# Nanobody substitutions at a rubrerythrin surface

The surface this nanobody covers is mostly helical, with acidic and hydrophobic side chains beside a row of arginines, and short loops at its edge. It belongs to a rubrerythrin diiron-binding domain-containing protein from Geobacter. The structures and binding outcomes described here are all predictions, with no affinity measurements behind them.

Target sequence: MARMSVDMMTVLHKCAEIELKSMELYDLYADCFTHDLDVARMWRRAAREEEDHANQFRLALKMRDGVIREVNLDPCRVEYILKELQFAIDRVKLSCPTLEEAFHSAIKLEEDLSGMHVQYVVDFEDEMCRKFFNALMMDDKIHVSRLREAYDRQTKTRDR

Starting nanobody: EVQLLESGGGEVQPGGSLRLSCAASGFTVSTRIMSWYRQAPGKQREWVSVILRFGGTSYAESVKGRFTISRDNAKNTLYLQMSSLRAEDTAVYYCTSATPSPRDGYDDVIYWGQGTLVTVKP

Modelled complex:
């Protein structure tokens, strides 16, 4: 029965941190666009969804020994994403992006996270846990699609 | 109880300057998203500027380079320094304070001041 190693716990903590930083970034975007109700609402929703994902990683960290077989995620890629997120957060705190810049940044982030989907994340011993966290990964794919749809809607309105 | 009171409006010649003030009570200005909006006669209310909780700022394209938003945390007051004023800047100017809604599908909670009139003479 596999024990959760320090390395596995470290990667899972950093995954939760990625989700919390994504939440912070999207809340900053919402703050920047508080004057545009539809845009602000969209960014707030995205932030709350990232908060939910962080909480799911925190739940995984509370699992008993033997529930998680291994974590298949490149620590170098995790660190890269964390650094890019922090850089983006620091930039927005100094100066708000344009809406186009915010969308392009968010879509790129979600695509980078989507590339770290199910085959790169947690391999569960327990089938019920696998099904639960597998549903989480499908929700991430919905996020990218939702962001692309919102971008198309906003740019279509402005292009006229 | 949240209250916002604008002042500093008045009449000014084109190219002139004014500084608007917004005295806040019931909250600390640095803990909120603070904004200025304006409404010209017969037009929809439009956003002018925002200052984020961490100090980042943004401006509507029509005022960029001419208006500066700032705050004084010790006086709990938001400012809008307006310069190079034009006839199209004539409007009632409103101070706002926004807090994020914690729930999906709900808007940020926005409190509005009563406004101060700025008139730029033709």
């Amino acid at each position: 029965m596999a024990r959760m190693s320090v390395d596995m716990m470290t990667v899972l903590h950093k995954c939760a941190e990625i989700e919390l930083k994504s939440m912070e970034l999207y809340d900053l975007y919402a703050d920047c666009f508080t004057h545009d109700l539809d845009v602000a609402r969209m960014w707030r929703r995205a932030a709350r969804e990232e908060e939910d994902h962080a909480n799911q990683f925190r739940l995984a960290l509370k699992m008993r020994d033997g529930v998680i077989r291994e974590v298949n995620l490149d620590p170098c890629r995790v660190e890269y994403i964390l650094k890019e997120l922090q850089f983006a957060i620091d930039r927005v705190k100094l100066s708000c992006p344009t809406l186009e810049e915010a969308f392009h940044s968010a879509i790129k982030l979600e695509e980078d996270l989507s590339g770290m989907h199910v085959q790169y994340v947690v391999d569960f011993e327990d089938e019920m846990c696998r099904k639960f966290f597998n549903a989480l990964m499908m929700d991430d794919k919905i996020h990218v699609s939702r962001l692309r749809e919102a971008y198309d809607r906003q740019t279509k309105t402005r292009d006229r | 109880e949240v209250q916002l009171l604008e002042s500093g409006g008045g009449e000014v010649q084109p190219g002139g300057s004014l500084r608007l003030s917004c005295a806040a009570s019931g909250f600390t200005v640095s803990t909120r998203i603070m904004s200025w909006y304006r409404q010209a006669p017969g037009k929809q209310r439009e956003w002018v500027s925002v200052i984020l909780r961490f100090g980042g700022t943004s401006y509507a394209e029509s005022v960029k380079g001419r208006f500066t938003i700032s705050r004084d945390n010790a006086k709990n007051t938001l400012y809008l320094q307006m310069s190079s004023l034009r006839a199209e800047d004539t409007a009632v100017y409103y101070c706002t304070s926004a807090t994020p809604s914690p729930r999906d599908g709900y808007d940020d909670v926005i409190y509005w001041g009563q406004g101060t009139l700025v008139t730029v003479k033709p």

Residues are numbered sequentially along each chain, not by an antibody scheme, and belong to the nanobody unless marked as the target's. Each variant is made from and compared with the baseline, the best design up to that point.

## 1. Leu52Glu

Q: Leu52 in CDR2 rests against target Asp31, Cys32 and Cys96. What does Leu52Glu do?

A: Computed binding goes down sharply, and leucine stays. The model cannot place the variant reliably, probably because a carboxylate is unwelcome in a close-packed spot beside target Asp31.

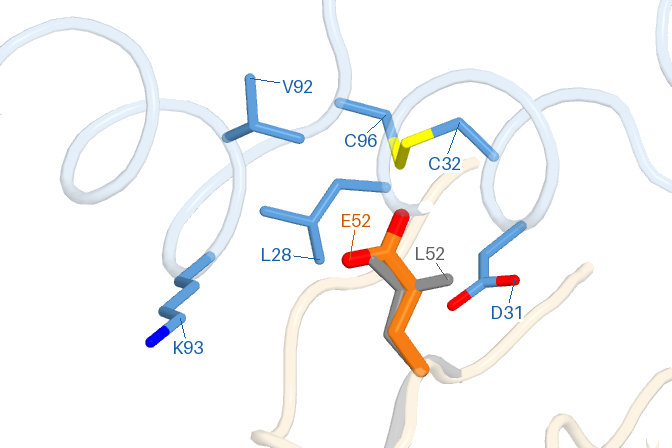
Leu52Glu laid onto the baseline pose, with the old side chain gray, the new one orange, and target residues including Asp31, Cys32 and Cys96 blue. Throughout, dashed lines are the polar contacts of just the one model drawn; a bond that most other predictions lack is treated as absent in the text.

## 2. Leu52Trp

Q: How does Leu52Trp fare in place of that same leucine, against target Asp31, Cys32 and Cys96?

A: It is a far poorer predicted binder and is dropped. No dependable binding arrangement emerges. Tryptophan is hydrophobic too, so its bulk is the likely problem.

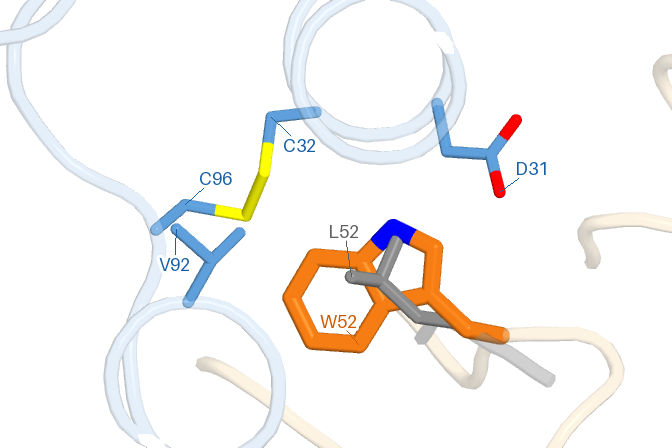
Leu52Trp with target Asp31, Cys32, Val92 and Cys96.

## 3. Pro100Tyr

Q: Pro100 in CDR3 lies against target Arg44. What follows from Pro100Tyr?

A: The modelled interaction gets stronger, and this becomes the baseline. Tyr100 keeps the contact and hydrogen-bonds to target Arg48. Nearby, Pro102 now meets target Arg48 and Tyr106 meets target Arg41 and Arg44, while Asp107 leaves target Leu37. Tyrosine's reach and a resettling of the loop along the arginines may both help.

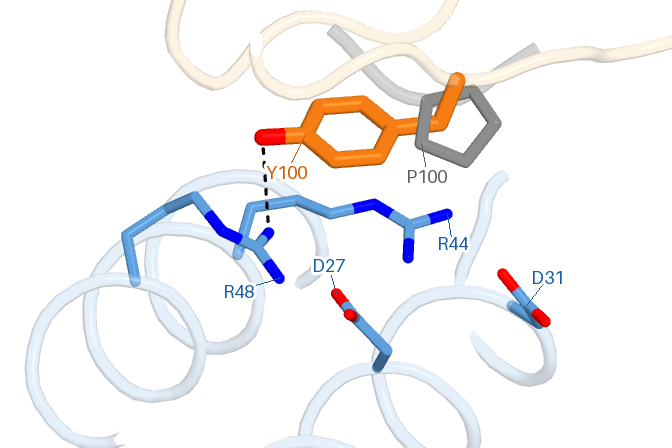
Pro100Tyr with target Asp27, Asp31, Arg44 and Arg48.

## 4. Arg53Gly

Q: Arg53 in CDR2 forms a salt bridge with target Asp31. What happens when Arg53Gly removes the side chain?

A: Computed binding holds about level, and the baseline keeps arginine. Gly53 has no lasting contact with the target. The bridge apparently adds little, perhaps because pairing the charges barely repays the cost of stripping away their water.

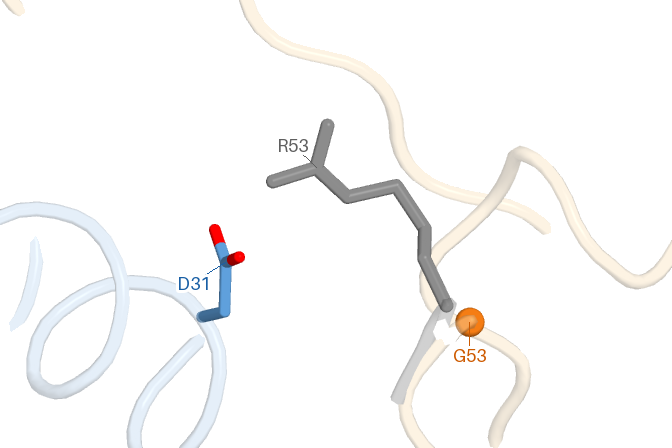
Arg53Gly beside target Asp31.

## 5. Phe54Trp

Q: Phe54 in CDR2 touches target Leu28 and Lys93. What does the larger ring of Phe54Trp do?

A: Predicted affinity is essentially unchanged, so the substitution is not kept. Trp54 touches the same residues, suggesting that the extra ring area finds nothing more to cover.

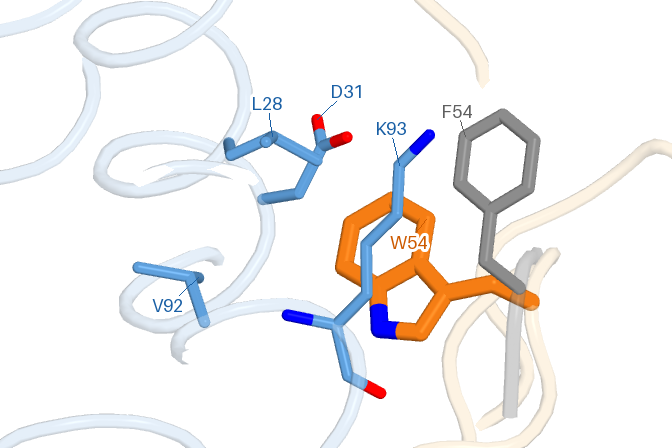
Phe54Trp with target Leu28, Asp31, Val92 and Lys93.

## 6. Pro102Ile

Q: Pro102 in CDR3 sits against target Arg48. How does Pro102Ile compare?

A: It is expected to reduce affinity, and proline stays. Ile102 still meets target Arg48, but Phe54 loses target Leu28 and Asp108 is no longer close to the like charge of target Asp31. These mixed shifts offer no clear explanation, though proline may help hold the loop's shape.

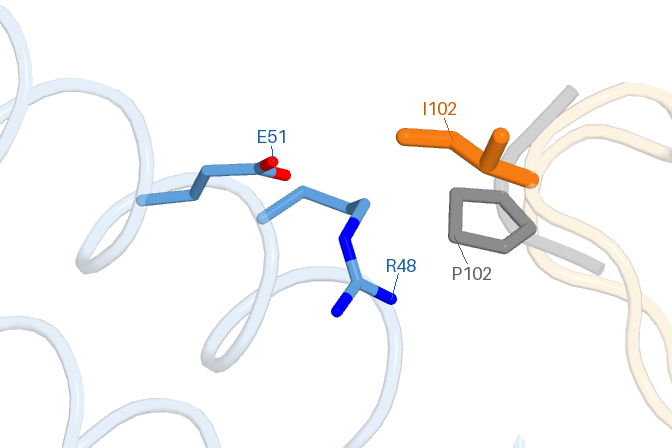
Pro102Ile with target Arg48 and Glu51.

## 7. Phe54Leu

Q: What if Phe54Leu replaces the ring touching target Leu28 and Lys93 with a smaller aliphatic group?

A: The modelled interaction is about as strong as before, and the baseline stands. Leu54 keeps only the contact with target Lys93, so neither aromaticity nor reaching target Leu28 seems essential.

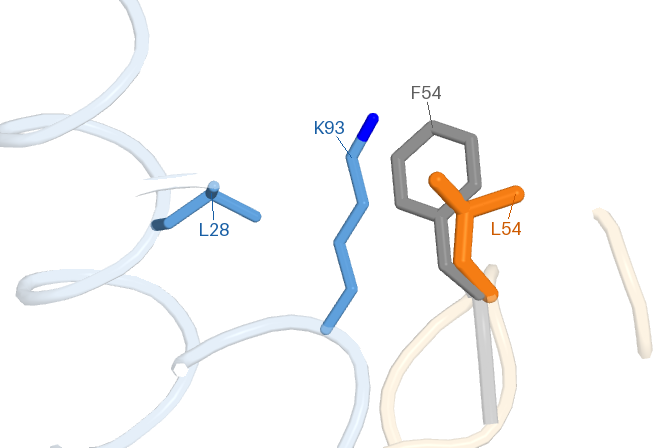
Phe54Leu with target Leu28 and Lys93.

## 8. Ser58Ala

Q: Ser58 in CDR2 contacts target Cys96. What is the effect of Ser58Ala?

A: Computed binding hardly moves, and serine is retained. Alanine makes the same contact, which suggests that the hydroxyl contributes little.

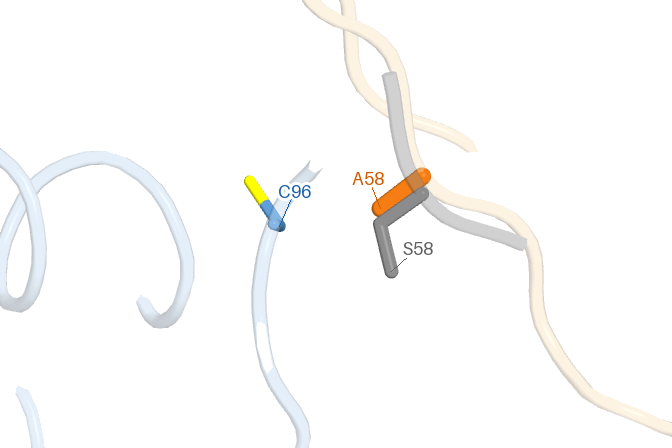
Ser58Ala beside target Cys96.

## 9. Phe54Pro

Q: Phe54Pro puts proline where phenylalanine meets target Leu28 and Lys93. How does it fare?

A: This variant is more likely to bind, by the model, and Pro54 joins Tyr100 in the baseline. Pro54 touches only target Lys93, just as leucine does, so contacts do not explain the gain. Proline's restricted backbone may favor a CDR2 shape that fits the target.

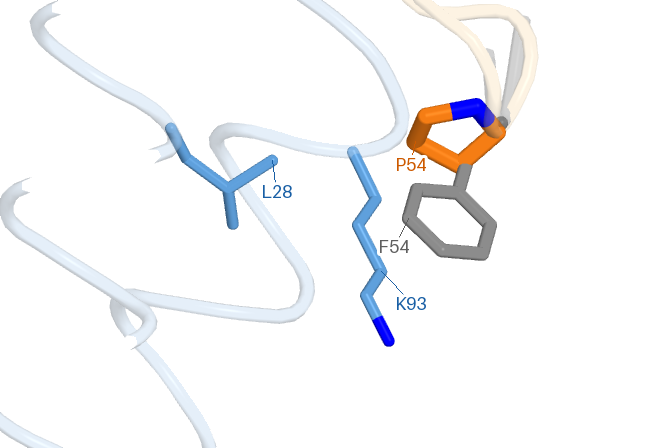
Phe54Pro with target Leu28 and Lys93.

## 10. Asp108Tyr

Q: Asp108 in CDR3 forms a salt bridge with target Arg44 and lies near the like-charged target Asp31. What does Asp108Tyr change?

A: Predicted affinity stays about the same, so aspartate remains. Tyr108 hydrogen-bonds to target Asp31 and Arg44 and lies against target Thr34, Leu37 and Ala40. Thr57 also gains a backbone hydrogen bond with target Leu94. However, Tyr100 and Pro102 lose target Arg48, and Tyr106 loses target Arg41, so gains and losses plausibly cancel.

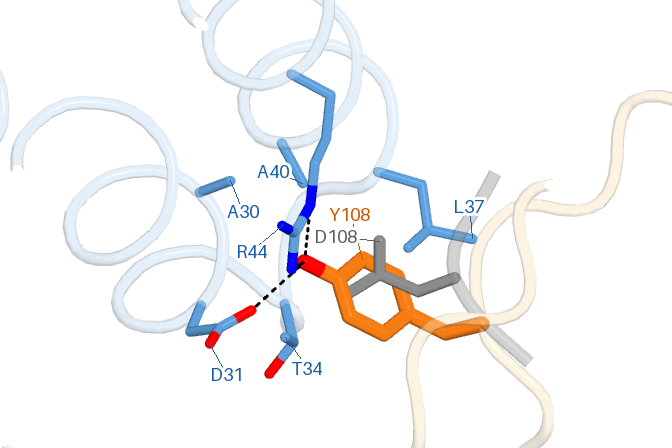
Asp108Tyr with target Asp31, Thr34, Leu37, Ala40 and Arg44.

## 11. Ile33His, Ser58Val and Asp108Gln

Q: Ile33 in CDR1 touches target Asp31 and Thr34, Ser58 touches target Cys96, and Asp108 pairs with target Arg44. What do Ile33His, Ser58Val and Asp108Gln do together?

A: The modelled interaction gets much weaker, and none is kept. The variant has no trustworthy placement on the target. A polar ring at 33, crowding at 58 or the lost charge at 108 could each contribute, but their effects cannot be separated.

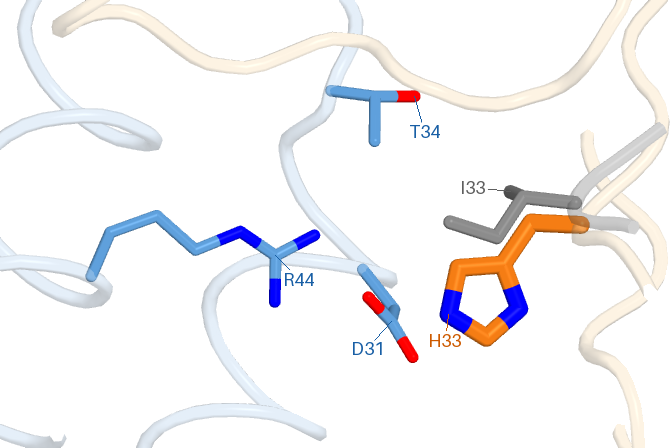
Ile33His laid onto the baseline pose, with target Asp31, Thr34 and Arg44.

## 12. Tyr106Arg

Q: Tyr106 in CDR3 lies among target Arg41, Arg44, Arg45 and Arg48. What comes of Tyr106Arg?

A: Computed binding is much the same, and tyrosine stays. Arg106 only grazes target Arg44, while Asp107 gains packing against target Arg41. The contacts do not readily explain why losing the ring and adding positive charge costs so little.

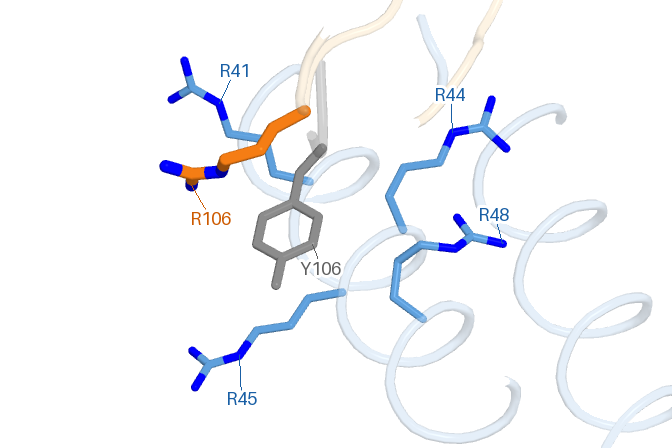
Tyr106Arg with target Arg41, Arg44, Arg45 and Arg48.

## 13. Tyr106Phe

Q: Tyr106Phe removes only the hydroxyl from the ring among those target arginines. What is the result?

A: No real change in affinity is expected, and the baseline stands. Phe106 touches the same arginines, so the hydroxyl appears dispensable.

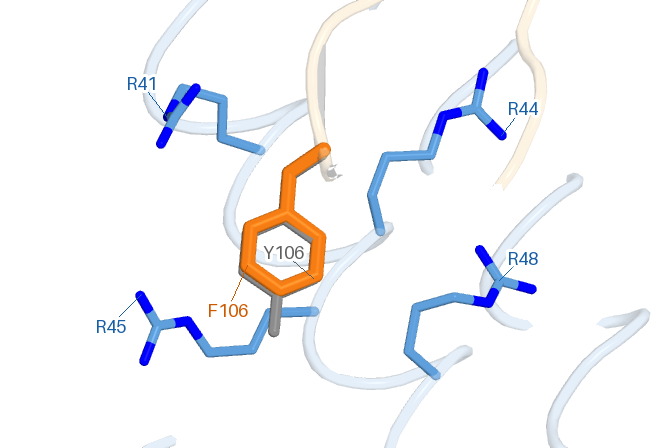
Tyr106Phe with target Arg41, Arg44, Arg45 and Arg48.

## 14. Gly56Lys

Q: Gly56 in CDR2 makes a backbone-to-backbone hydrogen bond with target Lys93. How does Gly56Lys fare?

A: By the model, the variant is far less likely to bind, and glycine stays. No convincing complex forms. A side chain may obstruct the close approach of the backbones or strain the turn, and lysine could also be repelled by target Lys93.

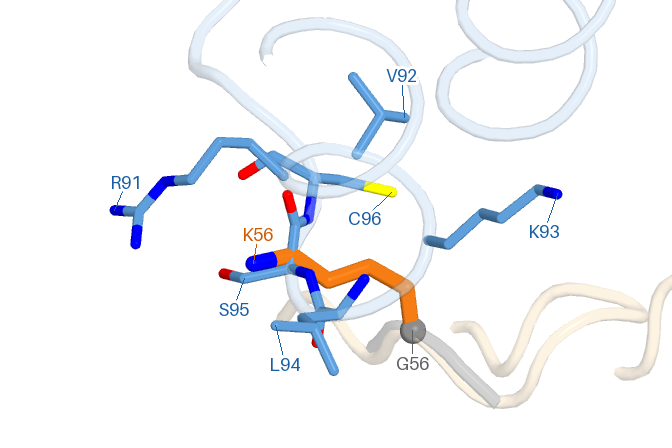
Gly56Lys laid onto the baseline pose, with target Arg91 through Cys96.

## 15. Leu52Arg, Thr57Tyr and Tyr106Trp

Q: Leu52 meets target Asp31, Cys32 and Cys96, Thr57 in CDR2 hydrogen-bonds backbone to backbone with target Cys96, and Tyr106 lies along the target's arginines. What happens with Leu52Arg, Thr57Tyr and Tyr106Trp combined?

A: Computed binding falls steeply, and all three are dropped. The model settles on no reliable arrangement. Leu52Arg is a reasonable suspect given the other substitutions at 52, but this variant does not isolate it.

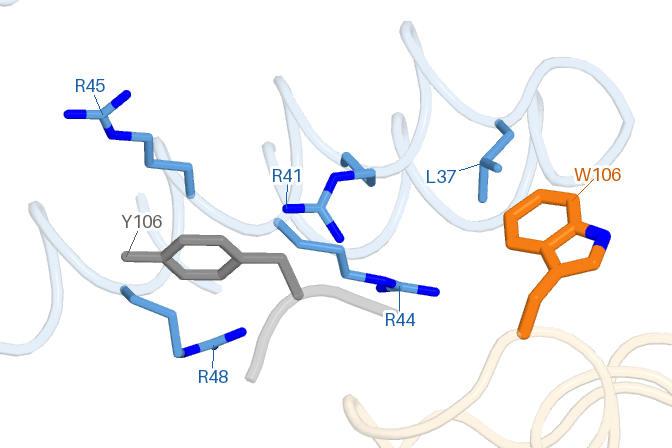
Tyr106Trp laid onto the baseline pose, with target Leu37, Arg41, Arg44, Arg45 and Arg48.

## 16. Ser58Gly, Gly105Arg and Asp108Tyr

Q: Ser58 touches target Cys96, Gly105 in CDR3 has no consistent target contact, and Asp108 pairs with target Arg44 near target Asp31. What do Ser58Gly, Gly105Arg and Asp108Tyr do together?

A: They give a better predicted binder, which becomes the baseline. Gly58 only brushes target Cys96, while Arg105 hydrogen-bonds through its backbone to target Arg44 and rests against target Arg48. Tyr108 covers target Ala30, Thr34, Leu37, Ala40 and Arg44, and hydrogen-bonds to the side chain and backbone of target Asp31.

Elsewhere, Pro54 reaches target Leu28, Thr57 gains a backbone bond with target Leu94, and Tyr100 shifts its hydrogen bond from target Arg48 to target Asp31. Pro102 leaves target Arg48. Asp108Tyr alone is neutral, so the gain seems to need at least one of its companions. Arg105 may make up for the contacts lost at target Arg48, but its share is not isolated.

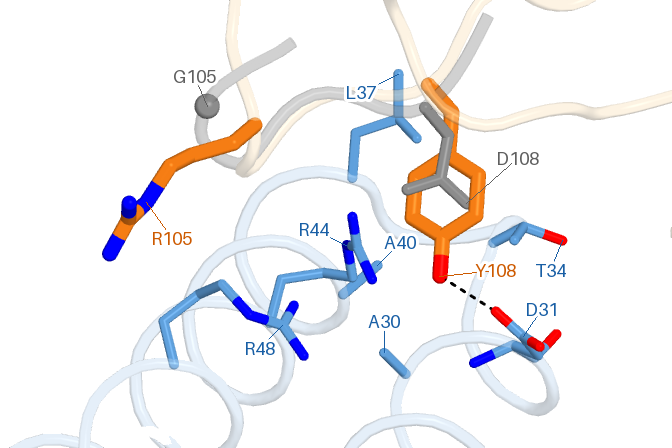
Asp108Tyr and Gly105Arg with target Asp31, Thr34, Leu37, Arg44 and Arg48.

## What this target wants from a binder

The best design carries Phe54Pro, Ser58Gly, Pro100Tyr, Gly105Arg and Asp108Tyr. It is a far better predicted binder than the start, and its interface is modelled with confidence.

Final nanobody: EVQLLESGGGEVQPGGSLRLSCAASGFTVSTRIMSWYRQAPGKQREWVSVILRPGGTGYAESVKGRFTISRDNAKNTLYLQMSSLRAEDTAVYYCTSATYSPRDRYDYVIYWGQGTLVTVKP

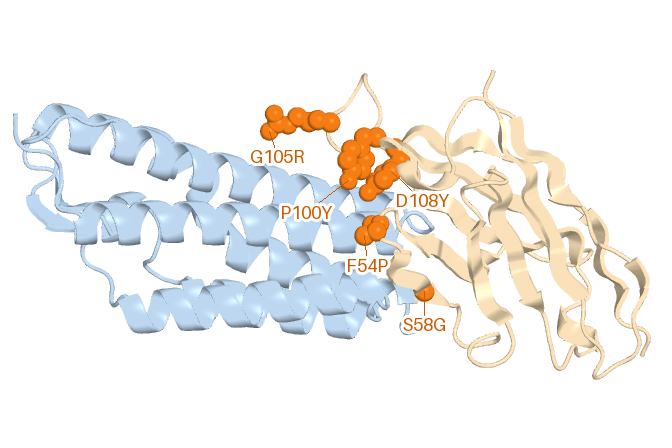
The whole final complex, with the target pale blue, the nanobody pale orange, and side chains that differ from the start as orange spheres.

In CDR2, the predictions favor a close fit: a medium-sized hydrophobic leucine at 52, proline at 54 and glycine at 56, with the backbone of 56 and 57 bonded to target Lys93, Leu94 and Cys96. Small residues suit position 58. Alongside, Ile33 covers target Asp31 and Thr34, and framework Tyr37 and Trp47 meet target His35, though none of these is tested alone.

In CDR3, they favor tyrosine at 100, proline at 102, and Arg105 with Tyr108 in a design that also has Gly58. Tyrosine probably suits this helical face because it can both pack and hydrogen-bond. Charge pairing appears less decisive: Asp107 keeps a salt bridge with target Arg41, but those from 53 and 108 can each be given up at little predicted cost, and 106 accepts phenylalanine or arginine.

The predictions argue against charge or great bulk at 52, lysine at 56 and isoleucine at 102, and against combining His33, Val58 and Gln108.